A protein surface that sets aromatic rings beside a charged side chain and exposed backbone asks two things of a partner: nonpolar groups to cover the rings, and polar groups to replace the water displaced around them. Such a site on the ATP-dependent Clp protease adapter protein ClpS, from Micrococcales, was the target of a 65-residue minibinder. All structures and binding effects were computed, not measured.

Target sequence: MAQQRTQPTRTAVTGPTAPETTPEGGLGLLERPQEQTPWRVLVWNDPVNLMSYVTWVFRTHFGHSQAQAHRLMLQVHEDGRAVVFTGSREEAERHTAAMHGYGLWATFEKDGE

Starting binder: QHYTDMEYVMIALDVLAEEKPGLSGPEIQELMKNDPEETERVLLKRLDDPEFVERILKAFKNQLQ

The predicted pose of the binder on its target:
């Protein structure tokens, strides 16, 4: 008889001790799989926006130097896209929304493809 | 030529954002593209400000490095 300990979740917190400490009343966090791969934000080339406007957005939103913002814009223009941010999913979502607010074509995805 | 166009647009966007803080980025870009007389008027008004002129000259000096 195979002894198997692969049983369903045996969460540590059996009581209310756990951390999830879920303040919101949801038990919370039983065990959220954590993303180990960073998320990235891509800005795509499009014909509506001036190259200098794109540069200005990157400087203004991300705080890049003029030279750094210009290099990112050149990647958008020459390569069709640039990675402008890498980090958590929530941050990537926020930055993607901000790029949309500036009128840029942007997406976010898990790093790695 | 393209270098000059880039610098003009970047300066214009900065000035328009400062002078028209209620406009979003797309609105500022649209104004600059569709109303060059207003854009020029706001720019020329700022060129009478010696502190603004000094900022521009300083920015050029740093970029010529």
């Amino acid at each position: 008889m195979a002894q198997q300990r692969t049983q369903p979740t045996r969460t540590a917190v059996t009581g209310p001790t756990a951390p999830e400490t879920t303040p919101e009343g949801g038990l919370g966090l039983l065990e959220r799989p954590q993303e180990q791969t960073p998320w990235r934000v891509l800005v795509w080339n499009d014909p509506v926006n001036l190259m200098s406007y794109v540069t200005w957005v990157f400087r203004t939103h991300f705080g890049h130097s003029q030279a750094q913002a210009h290099r990112l814009m050149l990647q958008v223009h020459e390569d069709g896209r640039a990675v402008v941010f890498t980090g958590s999913r929530e941050e990537a979502e926020r930055h993607t929304a901000a790029m949309h607010g500036y009128g840029l074509w942007a997406t976010f995805e898990k790093d790695g493809e | 030529q393209h270098y000059t166009d880039m610098e003009y647009v970047m300066i214009a966007l900065d000035v328009l954002a400062e002078e028209k803080p209620g406009l979003s980025g797309p609105e500022i870009q649209e104004l600059m593209k569709n109303d060059p007389e207003e854009t020029e008027r706001v720019l020329l008004k700022r060129l009478d400000d010696p502190e603004f002129v000094e900022r521009i000259l300083k920015a050029f000096k740093n970029q010529l490095q």

In the starting model, the binder's first helix laid Met6, Val9, Met10, Leu13, Asp14 and Ala17 along a target helix bearing Ser52, Tyr53, Thr55, Trp56 and Arg59. Its second helix presented Gly25, Pro26, Gln29 and Lys33 to the target's Tyr53, Tyr102 and loop from Val48 to Leu50.

The first variant changed leucine 13 to phenylalanine and glutamine 29 to leucine, and its predicted engagement with the target faded. Binder Leu13 had rested against target Tyr53 and Trp56, while binder Gln29 had hydrogen-bonded to target Asn49 and the Leu50 backbone. Leucine's side chain cannot form those bonds, a plausible cost, but the variant could not be placed reliably and neither edit could be singled out.

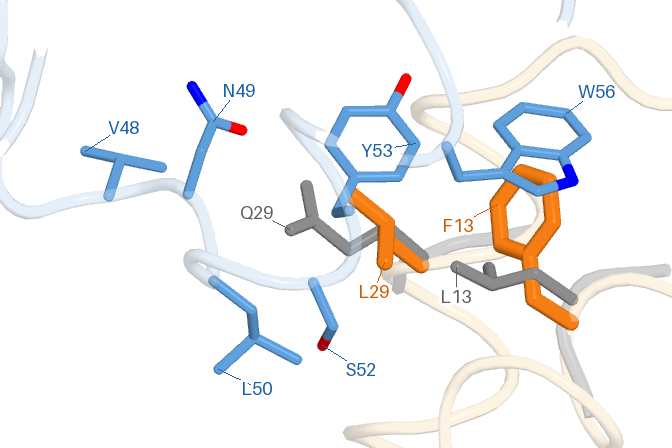
Leucine 13 to phenylalanine and glutamine 29 to leucine, overlaid on the earlier pose, with old side chains gray, new ones orange and target residues, including Asn49, Tyr53 and Trp56, blue. Dashes in these pictures mark polar contacts in a single prediction; some don't hold up in repeat predictions, and the text doesn't count them.

When the starting binder took on aspartate 14 to phenylalanine, its modelled engagement was impaired. The aspartate had accepted a hydrogen bond from target Trp56 and formed a salt bridge with target Arg59. A phenyl ring supplies neither, which may explain why no dependable binding geometry emerged.

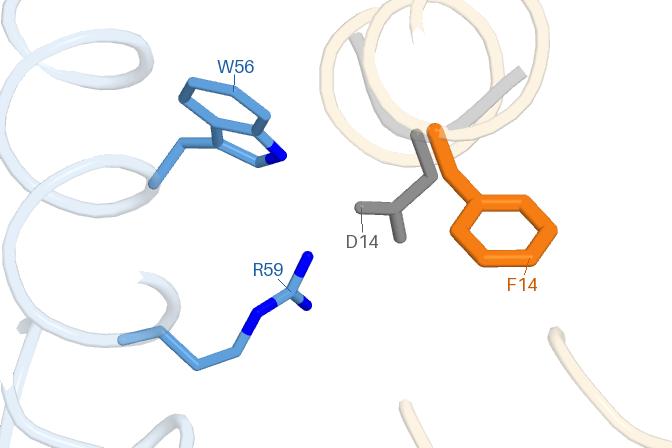
Aspartate 14 to phenylalanine, overlaid on the earlier pose beside target Trp56 and Arg59.

The variant pairing leucine 13 to phenylalanine with aspartate 14 to tyrosine showed reduced predicted binding, and its placement was uncertain. Tyrosine can form hydrogen bonds but lacks the charge that complemented target Arg59. Given the preceding result, the missing carboxylate was a reasonable suspect. The starting design remained the current lead.

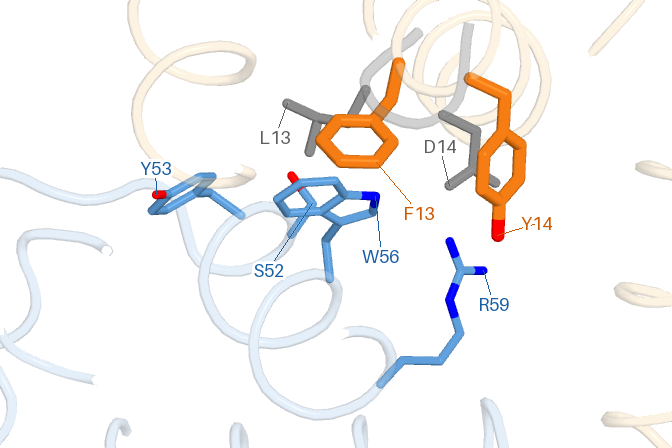
Leucine 13 to phenylalanine and aspartate 14 to tyrosine, overlaid on the earlier pose near target Tyr53, Trp56 and Arg59.

For glutamate 30 to aspartate with glutamine 63 to glutamate, the computed verdict was stabilizing for binding. Binder position 30 made no lasting target contact in either form. On the binder's fourth helix, Gln63 had only grazed target Gln66, whereas Glu63 lay against target Ser65 and Gln66 and hydrogen-bonded to the latter's backbone. Carboxylates are good partners for backbone amides, so this may have helped, although the edits were not separated. Both entered the current lead.

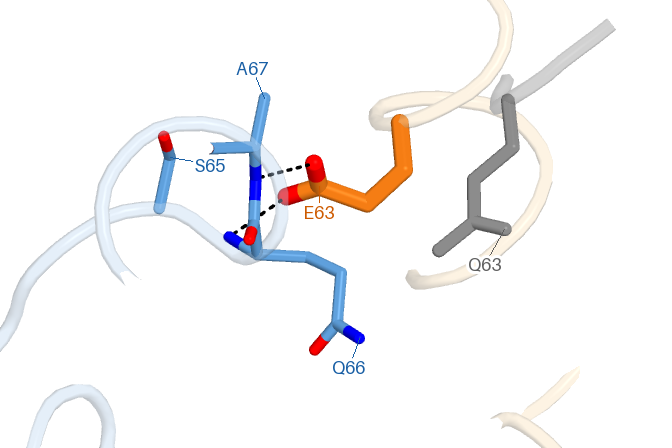
Glutamine 63 to glutamate beside target Ser65, Gln66 and Ala67.

With aspartate 14 to asparagine and glycine 25 to serine, predicted engagement fell sharply. Asparagine kept the aspartate's shape but gave up the charge facing target Arg59, and serine added a side chain where the binder's backbone had approached target Tyr53. No trustworthy complex resulted. Loss of the salt bridge fitted the earlier evidence, but the serine could have contributed.

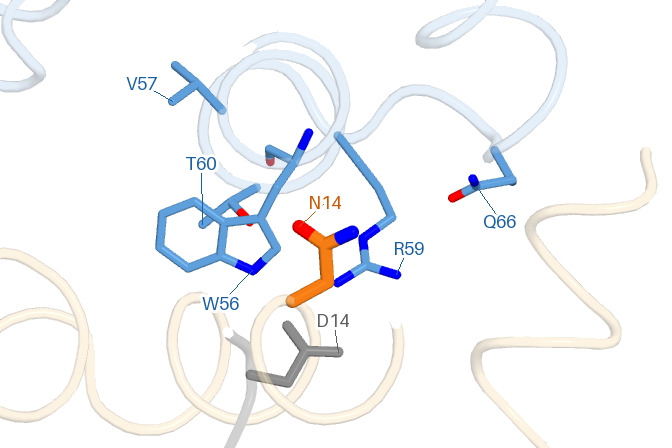
Aspartate 14 to asparagine, overlaid on the earlier pose near target Trp56 and Arg59.

Once the binder took on alanine 17 to serine and threonine 39 to valine, its expected engagement was enhanced. Binder Ser17 leaned on target Trp56 as alanine had, and position 39, on the binder's third helix, had no persistent target contact before or after. The contacts did not explain the gain. Both edits were carried forward.

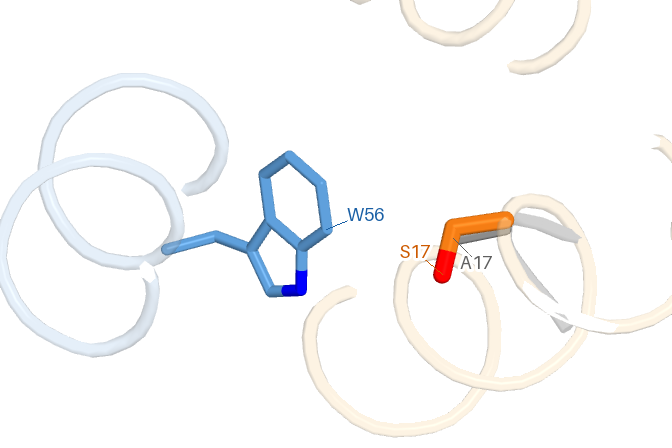
Alanine 17 to serine beside target Trp56.

The variant carrying glutamine 29 to asparagine and lysine 33 to arginine showed weaker computed binding. Binder Asn29 kept the hydrogen bonds to target Asn49 and the Leu50 backbone and also bonded to the target's Val48 backbone, but no longer nestled against Asn49 and Leu50. Binder Arg33 preserved lysine's bond to that Val48 backbone and its contact with Leu50, while adding packing against Val48. The shorter amide perhaps fitted the loop less snugly, though either edit could have been responsible.

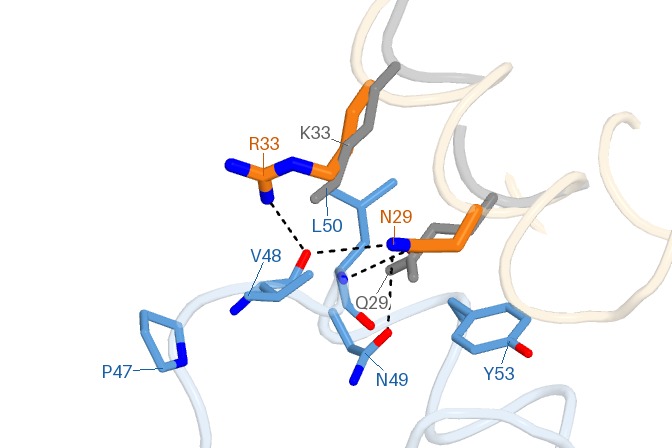
Glutamine 29 to asparagine and lysine 33 to arginine beside target Val48, Asn49, Leu50 and Tyr53.

Serine 17 to valine with proline 26 to tryptophan was predicted to be strongly destabilizing for binding. Binder Val17 still touched target Trp56. The compact proline had sat against target Tyr102, whereas tryptophan met target Val48 and Gly103 instead. The indole may have been too large for the proline's niche, and valine, a modest helix former, may have added a cost.

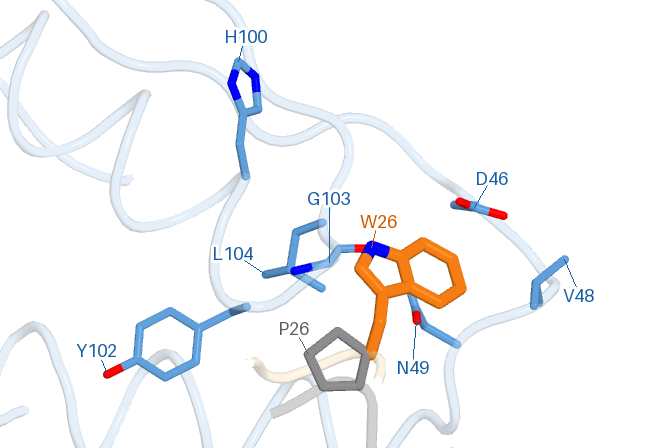
Proline 26 to tryptophan among target Val48, Tyr102 and Gly103.

With leucine 13 to phenylalanine alone, modelled engagement intensified. The ring retained leucine's contacts with target Tyr53 and Trp56 and extended to target Ser52, which binder Met10 now touched too. A broader aromatic face presumably covered this patch more fully, and the edit joined the current lead. This suggested that its earlier companions at positions 29 and 14 had caused those setbacks, although the binder had since changed elsewhere.

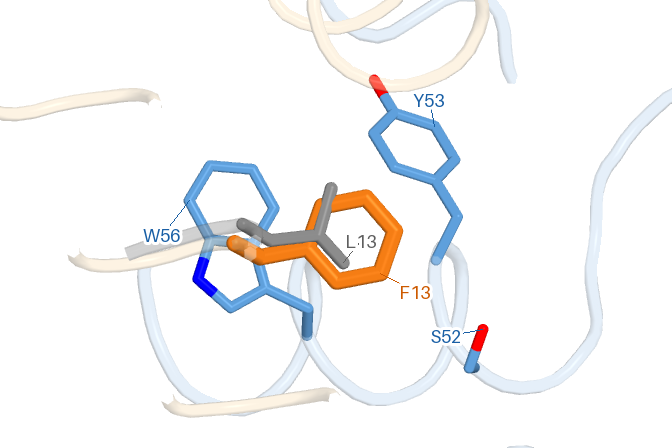
Leucine 13 to phenylalanine beside target Ser52, Tyr53 and Trp56.

When the current lead received methionine 10 to aspartate and glutamine 29 to tyrosine, its predicted engagement was severely impaired. The methionine had stretched across target Ser52, Thr55, Trp56 and Gln66, a surface that a short, charged side chain would probably cover poorly. Tyrosine, meanwhile, replaced the amide that bonded to the target loop. With no well-defined complex, the costs could not be apportioned.

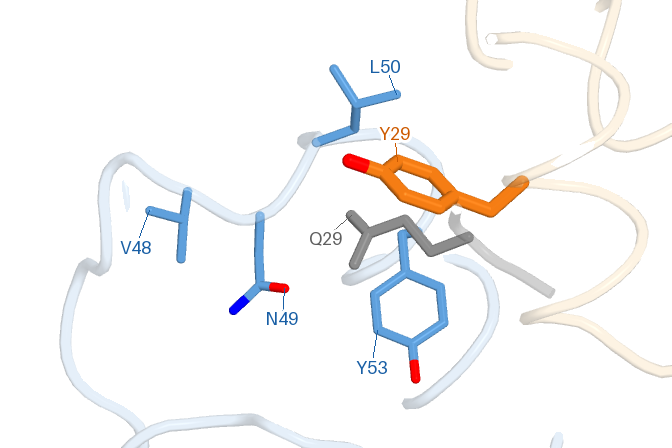
Glutamine 29 to tyrosine near target Asn49, Leu50 and Tyr53.

The variant combining methionine 10 to aspartate with lysine 33 to phenylalanine showed greatly reduced binding in the model, and its orientation was unresolved. Phenylalanine could not reproduce lysine's hydrogen bond to the target's Val48 backbone. Binder Asp10 was common to this loss and the previous one, which implicated it without isolating it.

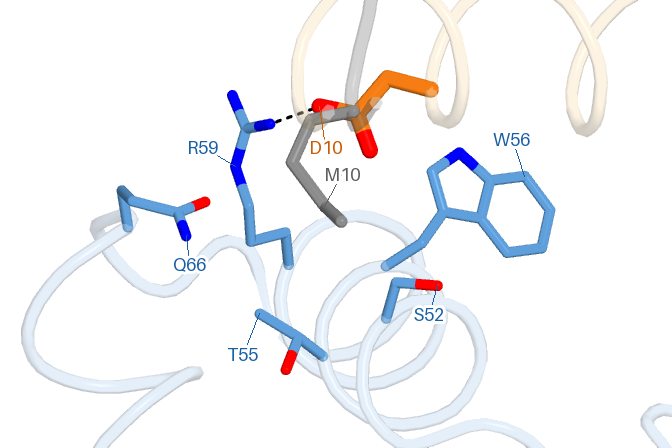
Methionine 10 to aspartate near target Ser52, Thr55, Trp56 and Gln66.

For phenylalanine 13 to isoleucine, the computed verdict was strongly destabilizing. Without the ring that had spanned target Ser52, Tyr53 and Trp56, the binder found no convincing seat. Phenylalanine, leucine and isoleucine are all hydrophobic, so shape seemed to matter: isoleucine branches close to the backbone and offers no flat face.

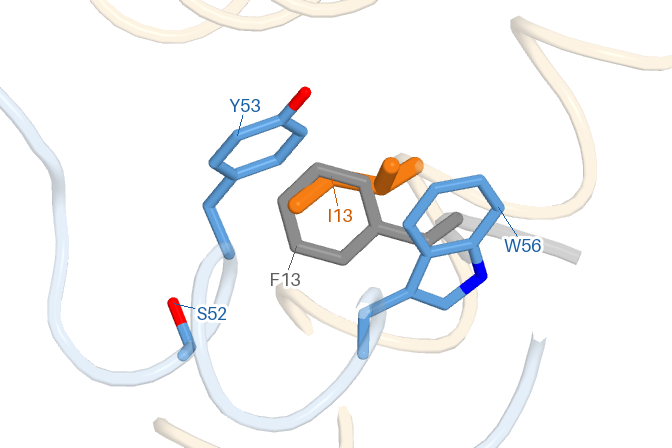
Phenylalanine 13 to isoleucine beside target Ser52, Tyr53 and Trp56.

With valine 9 to tyrosine and proline 26 to threonine, expected engagement faded steeply. The valine had touched target Ser52, and the proline target Tyr102. Tyrosine may have crowded the former contact, and polar threonine may have suited the latter less well, but the modelled arrangement was too uncertain to tell.

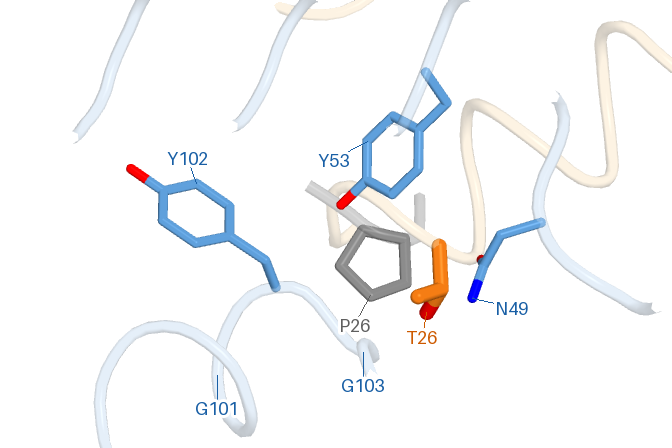
Proline 26 to threonine near target Tyr53 and Tyr102.

When the binder took on methionine 6 to tyrosine and proline 26 to methionine, its predicted engagement was greatly impaired. A flexible chain beside target Ser52 became a bulky ring, and a rigid ring beside target Tyr102 became a flexible chain, leaving no credible bound arrangement. Each replacement of binder Pro26 had fared badly, though always alongside another edit.

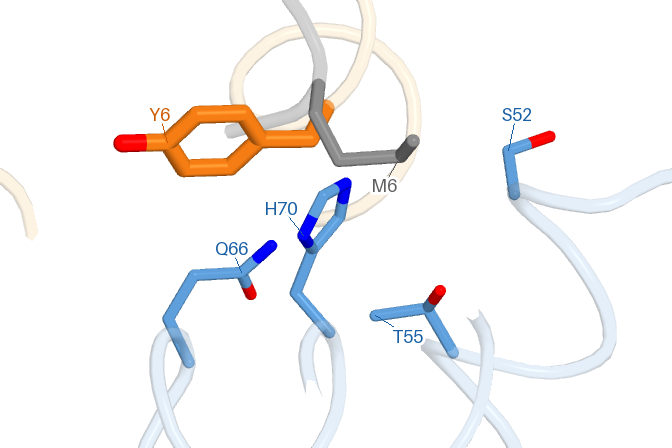
Methionine 6 to tyrosine, overlaid on the earlier pose near target Ser52, Thr55, Gln66 and His70.

The variant with glycine 25 to proline and arginine 46 to glutamate showed greatly improved predicted binding. In the current lead, Gly25 had merely brushed target Tyr53 and Tyr102, whereas proline pressed against both and against target Trp56. Binder Met6 also gained contact with target Met51 and Thr55, and binder Phe60 with target Leu50, while binder Met10 left target Ser52. Proline plausibly filled a gap among the aromatic rings. Binder position 46 made no regular target contact in either form, but an indirect effect of its charge reversal could not be excluded. Both edits were kept.

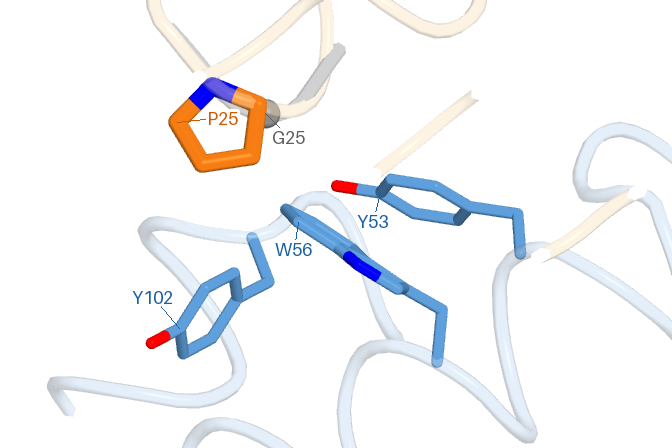
Glycine 25 to proline among target Tyr53, Trp56 and Tyr102.

Methionine 10 to glutamine with glutamine 29 to phenylalanine was computed to be strongly destabilizing for binding. The methionine had covered target Thr55, Trp56, Arg59 and Gln66, and binder Gln29 had bonded to the target loop. The variant could not be positioned with any assurance, perhaps because it put a polar group where packing was needed and a nonpolar one where hydrogen bonds were.

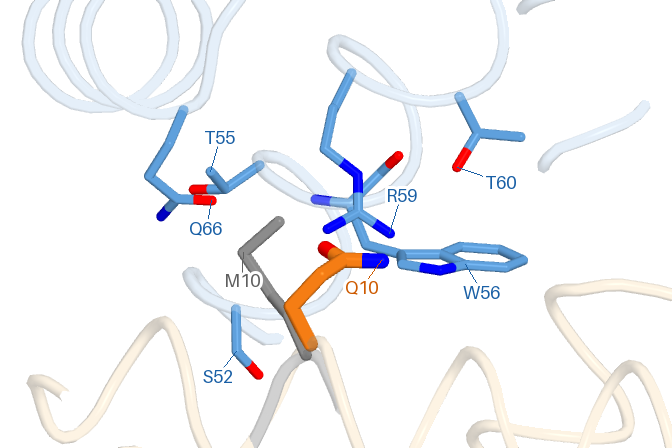
Methionine 10 to glutamine, overlaid on the earlier pose near target Thr55, Trp56, Arg59 and Gln66.

The best design overall thus carried leucine 13 to phenylalanine, alanine 17 to serine, glycine 25 to proline, glutamate 30 to aspartate, threonine 39 to valine, arginine 46 to glutamate and glutamine 63 to glutamate. It was predicted to bind far better than the starting design, through a confidently modelled interface.

Final binder: QHYTDMEYVMIAFDVLSEEKPGLSPPEIQDLMKNDPEEVERVLLKELDDPEFVERILKAFKNELQ

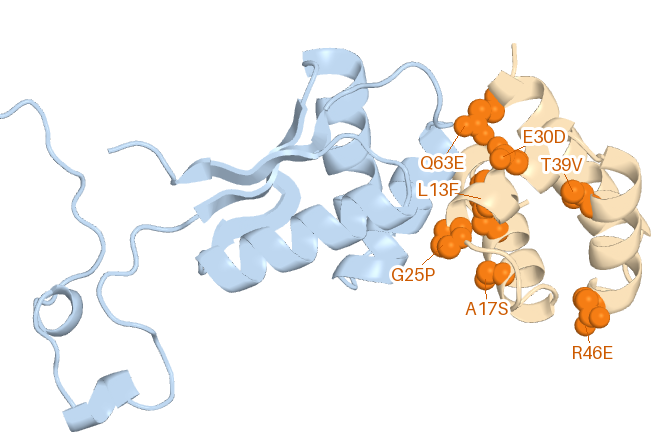
The final complex, with the target pale blue, the binder pale orange and side chains that differ from the start as orange spheres.

The predictions favored close-fitting nonpolar cover for the target's Tyr53, Trp56 and Tyr102, supplied by binder Phe13, Pro25 and Pro26, with Met10 alongside. At the binder's margins, flexible Met6 and compact Val9 met target Ser52, and small Ser17 met target Trp56. Only at position 13 was a gain traced to a single edit.

Around this core, the predictions favored specific polar partners on the binder: a carboxylate at 14 for target Trp56 and Arg59, and glutamine at 29 with lysine at 33 for the target loop. Binder Glu63 also appeared useful, although its partners shifted, and in the final model it hydrogen-bonded to target Ser52 and the Met51 backbone. The changes to avoid, on these predictions, were isoleucine at 13 and loss of the charge at 14 and, less certainly because they came in pairs, polar residues at 10, aromatic bulk at 6 or 9, and replacement of Pro26, Gln29 or Lys33.